A lone tyrosine, set among the glutamates of an acidic helix, was the most distinctive residue of the site on the target, an Archease domain-containing protein. Nearby strands and loops added a mixture of basic and hydrophobic side chains.

Target sequence: MRHNVSGHRSVPHTADLRIEAWAPTRNGCIRQAVLGTVESFLDTSSATAQQTRRRRITANRDDDLLVAALEEVIYLLETTGQAPADLRLSEADGGVDMTLEMIDAGAVAQVGAVPKAVSLNDLCLVRDEHGWQCSVTLDV

Starting binder, a 64-residue helical minibinder: SRERFRAYVQRLIERNAAMLEKRFGADNPQVQQVIRELRALPDDREEVTERFLQGRRELEEAQR

Predicted complex (target, then binder):
Amino acid sequence: MRHNVSGHRSVPHTADLRIEAWAPTRNGCIRQAVLGTVESFLDTSSATAQQTRRRRITANRDDDLLVAALEEVIYLLETTGQAPADLRLSEADGGVDMTLEMIDAGAVAQVGAVPKAVSLNDLCLVRDEHGWQCSVTLDV
Amino acid sequence: SRERFRAYVQRLIERNAAMLEKRFGADNPQVQQVIRELRALPDDREEVTERFLQGRRELEEAQR
Repeated sequence: MRHNVSGHRSVPHTADLRIEAWAPTRNGCIRQAVLGTVESFLDTSSATAQQTRRRRITANRDDDLLVAALEEVIYLLETTGQAPADLRLSEADGGVDMTLEMIDAGAVAQVGAVPKAVSLNDLCLVRDEHGWQCSVTLDV
Repeated sequence: SRERFRAYVQRLIERNAAMLEKRFGADNPQVQQVIRELRALPDDREEVTERFLQGRRELEEAQR
């Protein structure tokens, strides 16, 4: 019997993925972070959107809004198998409205590890004299 | 389906709990209080995310 000896081991956690994005506006920066997240694991270059989805994201802080936006993308991926190949953001009460152009993630090439969660470490969405920039770490 | 959405919300709660413990310390009583509140929420993704983000802000203020 190969299993007549007890044992265990620790398996190292897989690597995280860091996304950095920038744009002239806050909403543009969030858009770039979403696109960077999707493009990190899907080749969207030839994909045609099959569905438009609208989602309202509410948050009291800019960095919370970034987290909520990325969590929405992960939520849609896990529950519908779809990912946004493109999106627009517009101002809404307490946050933003995202209009997402969804593709079937199973119908395009996977080019990286699938994001599972947004990490709180090294998270930022800030404005400086050159525009907006953000960083986010994803568990993959 | 409703089963798939419910399963996702449960995974979201546990991922959010793990992130709070990693960032703020698993033996921090405020962290454990936020986690208890997350686990007590109904199967509603938006409520879970709102409480998680509010909990992050509360924990950040307590550390500063």

Every structure and binding outcome here was estimated by computation, and none was measured. The designs formed a ranked series, each made by mutating the best design so far. The starting binder could not be placed on the target with any confidence.

## Design 1: R56Y

R56Y was likely a large improvement in predicted binding. With tyrosine at this position in helix 3, the binder took up a defined pose, and the new ring rested against target L120. A leucine side chain offers only hydrocarbon, which probably suited a broad aromatic face better than a flexible, charged arginine. R56Y was carried forward.

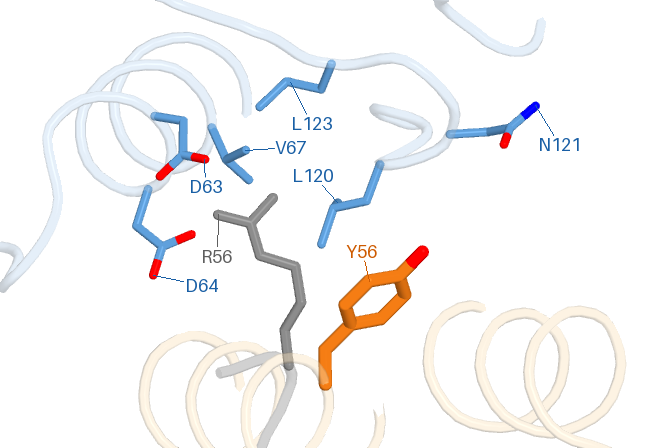
R56Y near target D63, D64, V67 and L120, with the old side chain in gray, the new one in orange and target residues in blue. Each close-up shows one of several predicted models, with close polar atoms joined by dashes; the discussion ignores those that don't recur across predictions.

## Design 2: R4P

The predicted effect of R4P on target engagement was negligible. In helix 1, binder R4 had leaned on target T79, which the proline only grazed. Proline usually disrupts a helix but is often tolerated in the first turn, and the T79 contact apparently mattered little. R4 was retained.

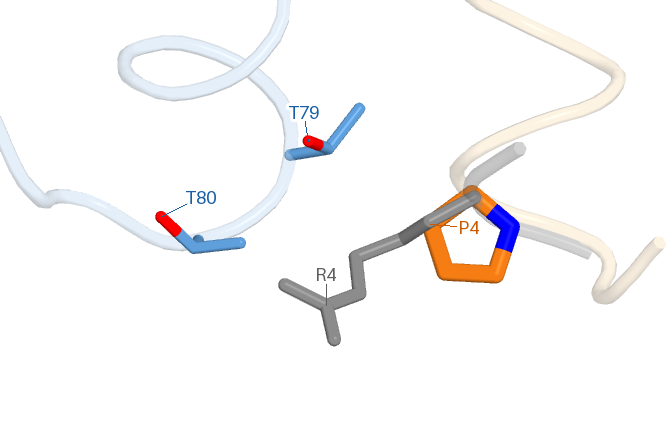
R4P beside target T79 and T80.

## Design 3: R57Q

With R57Q, the modelled complex seemed much more loosely bound. Binder R57, in helix 3, had formed salt bridges with target D63 and D64 while lying against the similarly charged target R61. Glutamine stayed against R61 and hydrogen-bonded to it, but the salt bridges disappeared. Attraction to the aspartates apparently outweighed any repulsion between the arginines, and R57 stayed.

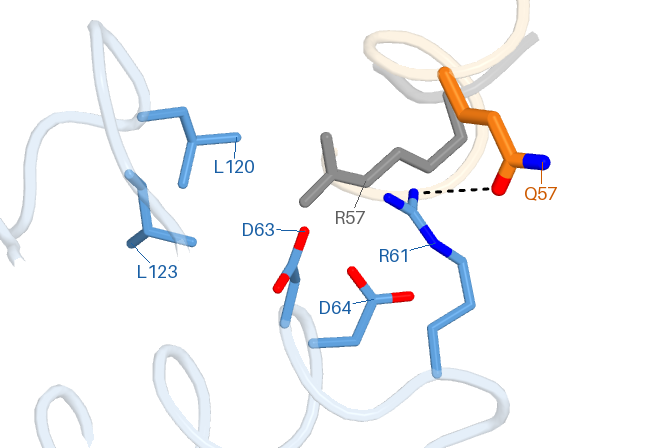
R57Q with target R61, D63 and D64.

## Design 4: Y56M

In the Y56M variant, predicted recognition of the target was far poorer than in the best design so far. Without the tyrosine against target L120, the binder again had no reliable pose. Methionine is hydrophobic, yet it failed here as arginine had, suggesting that the shape and rigidity of the ring mattered. Y56 was kept.

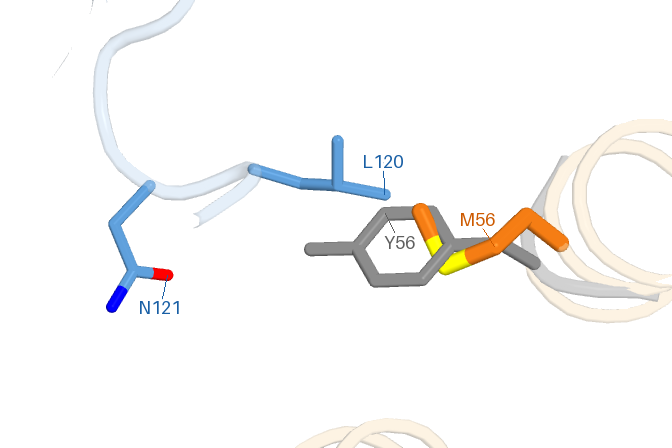
Y56M next to target L120 and N121.

## Design 5: T49I

T49I was likely a wash for predicted binding. Binder T49, in helix 3, had hydrogen-bonded to target E71, whereas isoleucine, which has no hydroxyl, simply lay against that glutamate. Either the new packing offset the lost bond or neither contributed much. The mutation was not adopted.

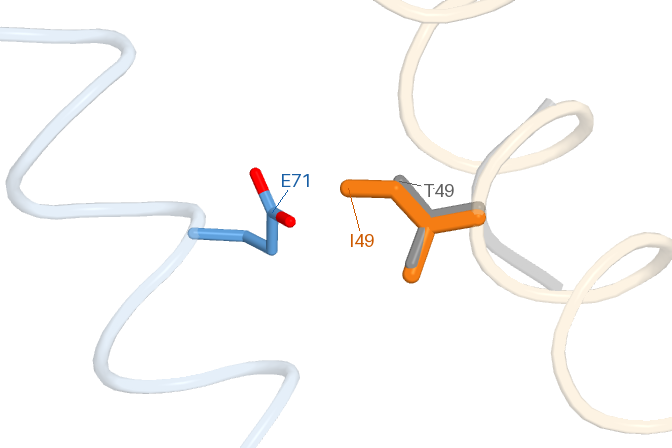
T49I beside target E71.

## Design 6: R15L

R15L reduced predicted target engagement relative to the best design so far. From helix 1, binder R15 had only brushed target E78, K116 and A117, and leucine made no lasting contact. Such light contacts did not fully explain the loss, although arginine's reach and its charge near an acidic surface may have helped. R15 remained.

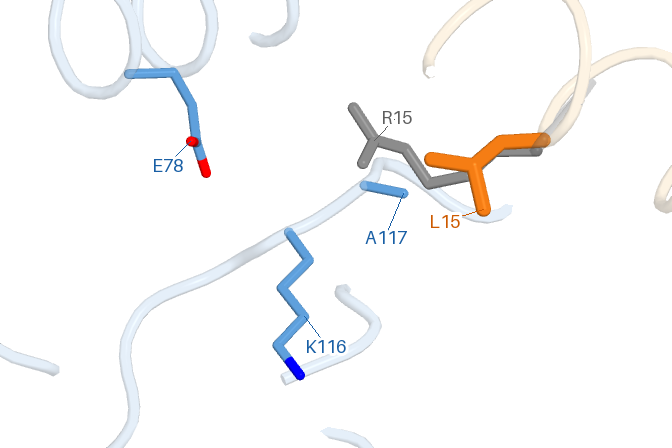
R15L with target E78, K116 and A117.

## Design 7: R4K, R15E and R57E

With R4K, R15E and R57E together, the complex seemed far more loosely bound in the prediction, and no dependable pose emerged. Previously, binder R4 had touched target T79, binder R15 had skimmed target E78, and binder R57 had paired with target D63 and D64. The new glutamates would have faced acidic residues, making repulsion plausible, but the loss could not be assigned to any one mutation. All three were dropped.

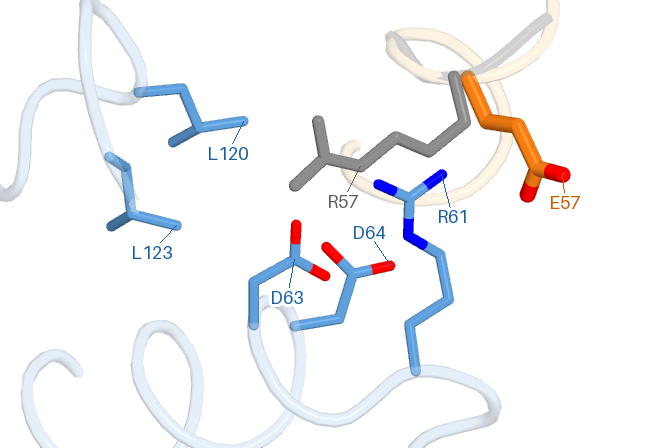
R57E near target R61, D63 and D64, with the variant laid onto the earlier design's pose.

## Design 8: R45H

In the R45H variant, computed recognition of the target was greatly improved over the best design so far. Binder R45, in helix 3, had lain against target E72 and Y75 and formed a salt bridge with E72. Histidine hydrogen-bonded to E72 instead and kept the Y75 contact. A compact polar ring may have fitted this spot better than a long, flexible chain, though the contacts alone did not explain so large a gain. R45H joined R56Y.

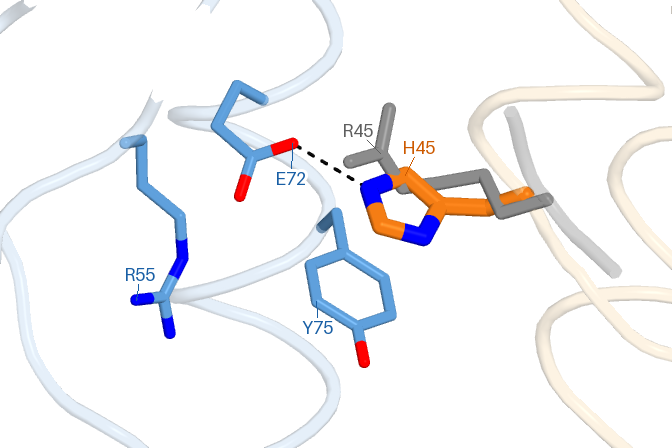
R45H among target R55, E72 and Y75.

## Design 9: L53M

L53M was likely a major setback for predicted binding. Binder L53, in helix 3, had sat against target D64 and V67, and methionine met the same residues, so the contacts gave no explanation. Branched leucine may have filled the space more snugly, with less flexibility to lose on binding. L53 was retained.

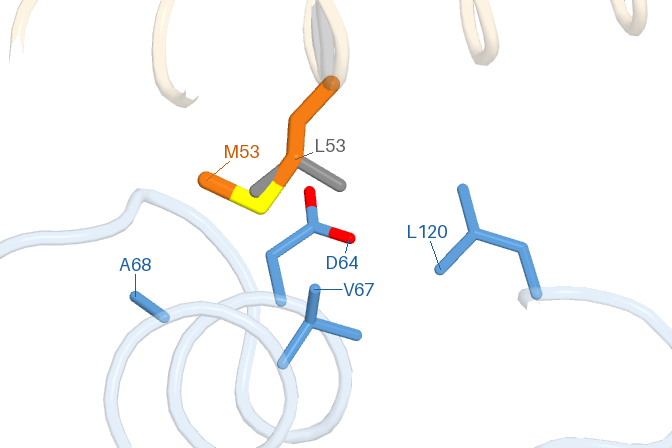
L53M with target D64, V67, A68 and L120.

## Design 10: H45W

H45W sharply reduced modelled engagement of the target. Tryptophan spread across target E71, E72 and Y75 but lacked histidine's hydrogen bond to E72. Elsewhere, binder E46 gained a salt bridge with target R55. The added contacts evidently did not compensate, perhaps because the larger ring was too bulky or covered carboxylates without satisfying them. H45 stayed.

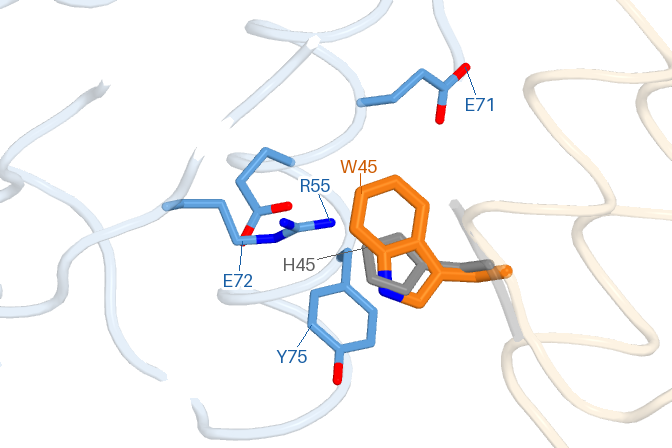
H45W among target R55, E71, E72 and Y75.

## Design 11: R15A

With R15A, the predicted complex seemed more loosely bound. In the best design so far, binder R15 rested on target A117. Alanine made no persistent contact, although binder M19 settled against target L120. Together with R15L, this suggested that position 15 needed arginine's length or polar tip. The mutation was set aside.

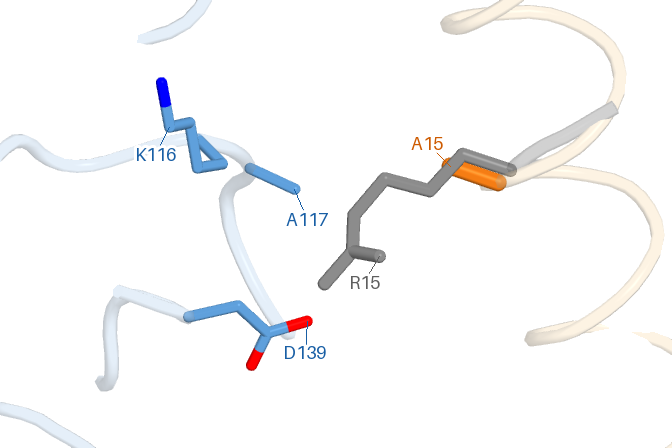
R15A near target K116, A117 and D139.

## Design 12: E46Q

In the E46Q variant, predicted recognition of the target was better than in the best design so far. Binder E46, in helix 3, had held its negative charge close to target E72. Glutamine hydrogen-bonded to E72 and to the backbone of target R56, so a neutral amide of similar size probably turned repulsion into attraction.

The neighbours also adjusted: binder H45 closed against target E72, binder E50 hydrogen-bonded to target T58, and binder L53 reached target L120. E46Q was carried forward.

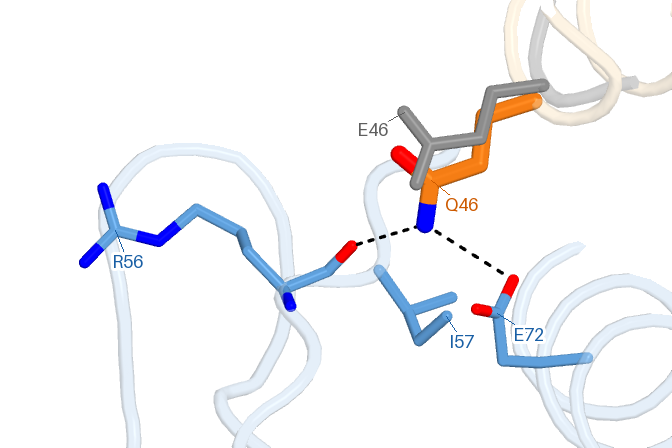
E46Q with target R56, I57 and E72.

## Design 13: R23E

R23E likely made no real difference to predicted binding. Binder R23, in helix 1, had no consistent partner on the target, and glutamate came only just within reach of target N121. The position seemed too peripheral for even a charge reversal to matter. R23 was left in place.

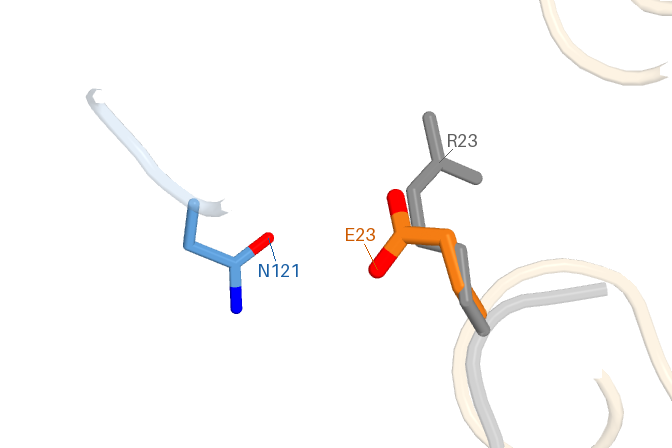
R23E near target N121.

## Design 14: F5Y, H45M and F52V

The combined effect of F5Y, H45M and F52V was a drop in predicted target engagement. In helix 1, binder F5 had covered target Y75 and T79, while tyrosine kept only Y75. In helix 3, M45 still lay against target E72 and Y75 but lacked histidine's hydrogen bond, and V52 scarcely reached target L120, where the larger F52 had rested.

Elsewhere, binder R15 traded target A117 for a salt bridge with target E78, and binder M19 met target L120. Binder Q46 lost its hydrogen bond to target E72 and gained one to the backbone of target T58, while binder E50 lost its bond to T58. Weaker bonding around E72 and the smaller side chain at position 52 were plausible causes, but neither was isolated. None of the mutations was kept.

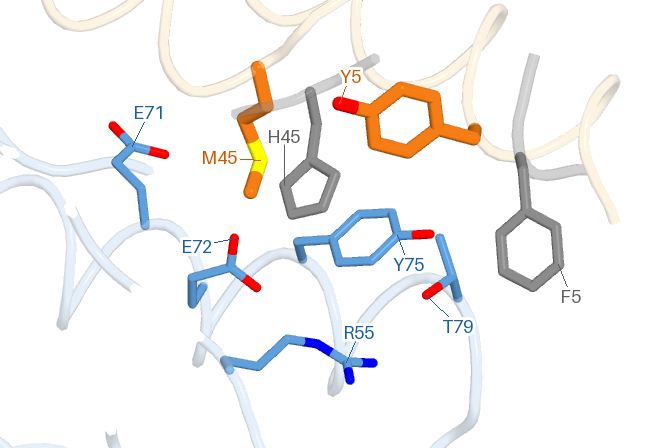
H45M and F5Y with target E71, E72, Y75 and T79.

## Design 15: H45R

With H45R, the computed complex seemed much more loosely bound. The restored arginine lay against target E72 and Y75 and regained its salt bridge with E72, and binder T49 hydrogen-bonded to target E71. However, binder Q46 lost its bond to E72. Competition for that carboxylate may have contributed, but arginine had also trailed histidine before Q46 was present, which pointed to a poorer local fit. H45 was retained.

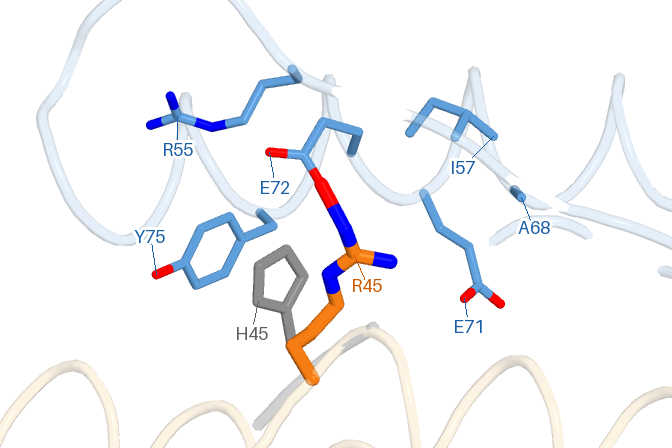
H45R among target R55, E71, E72 and Y75.

## Design 16: F5E, R11K and E50S

In the variant combining F5E, R11K and E50S, predicted recognition of the target improved over the best design so far. In helix 1, E5 preserved phenylalanine's contacts with target Y75 and T79 and added a hydrogen bond to Y75, while K11 maintained arginine's salt bridge with target E78. In helix 3, S50 gave up glutamate's hydrogen bond to target T58.

A carboxylate is a good partner for a tyrosine hydroxyl, so the new bond was one possible reason, but the mutations were never tested separately. All three were carried forward.

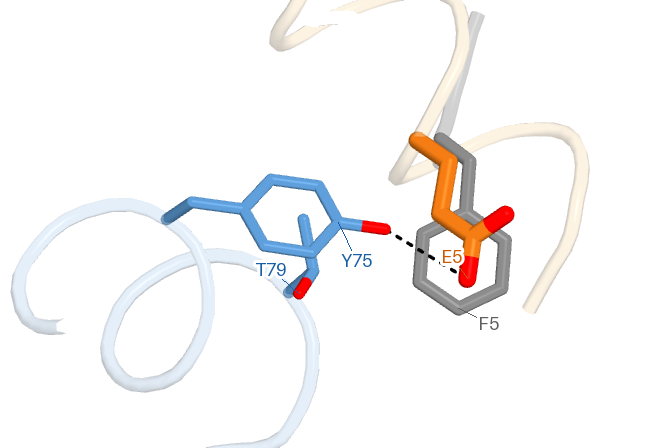
F5E beside target Y75 and T79.

## Design 17: M19I

M19I was likely neutral for predicted binding. Binder M19, in helix 1, had made only glancing contact with target V118, S119 and L120, and the shorter isoleucine held no stable contact. There was apparently little to lose here, and M19 stayed.

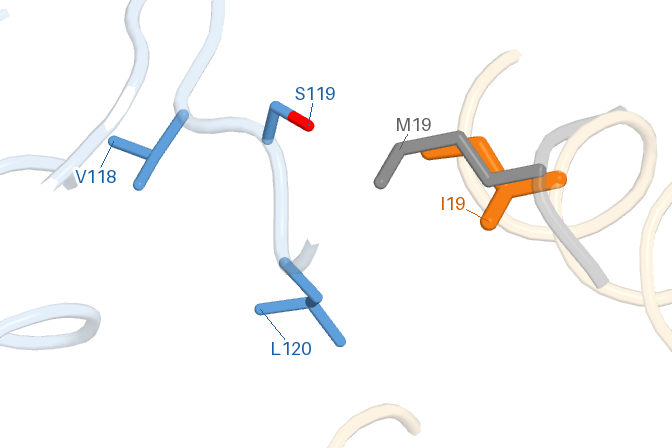
M19I near target V118, S119 and L120.

## The best design overall

Design 16 finished highest, with predicted binding far better than that of the starting binder and a confidently modelled interface. It carried F5E, R11K, R45H, E46Q, E50S and R56Y.

Final sequence: SRERERAYVQKLIERNAAMLEKRFGADNPQVQQVIRELRALPDDHQEVTSRFLQGYRELEEAQR

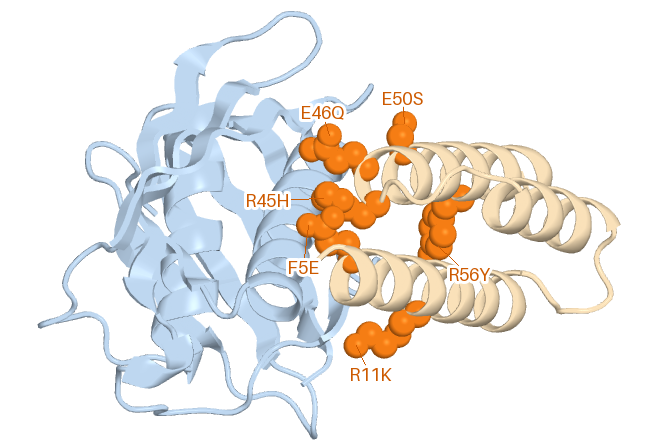
The whole final complex, with the target in pale blue, the binder in pale orange and the side chains that differ from the start as orange spheres.

## What the predictions favored

Binder helix 3 carried much of the interface. The predictions favored an aromatic Y56 against target L120, leucine at position 53 against target D64 and V67, and a positive R57 paired with target D63 and D64. Binder F52 also rested on L120, although it was never mutated alone. Around target E72, they favored hydrogen-bond donors: a compact H45, which also lay against target Y75, and a neutral Q46, which also reached the backbone of target R56.

Helix 1 covered the rest of the site. Binder E5 hydrogen-bonded to target Y75 and binder K11 paired with target E78, both introduced as part of a combination. Binder Y8, never varied, lay across target I74, Y75, E78 and T79. Position 15 favored a long arginine, which touched target A117 and hydrogen-bonded to the backbone of target K116. Binder positions 4, 19, 23 and 49 tolerated the single mutations tried.

The predictions argued against flexible replacements for Y56 or L53, removal of the positive charge at position 57, shorter nonpolar residues at position 15, and an acid at position 46 beside target E72. They also argued against arginine or tryptophan at position 45, where neither a salt bridge nor broader packing matched the small, hydrogen-bonding ring of histidine.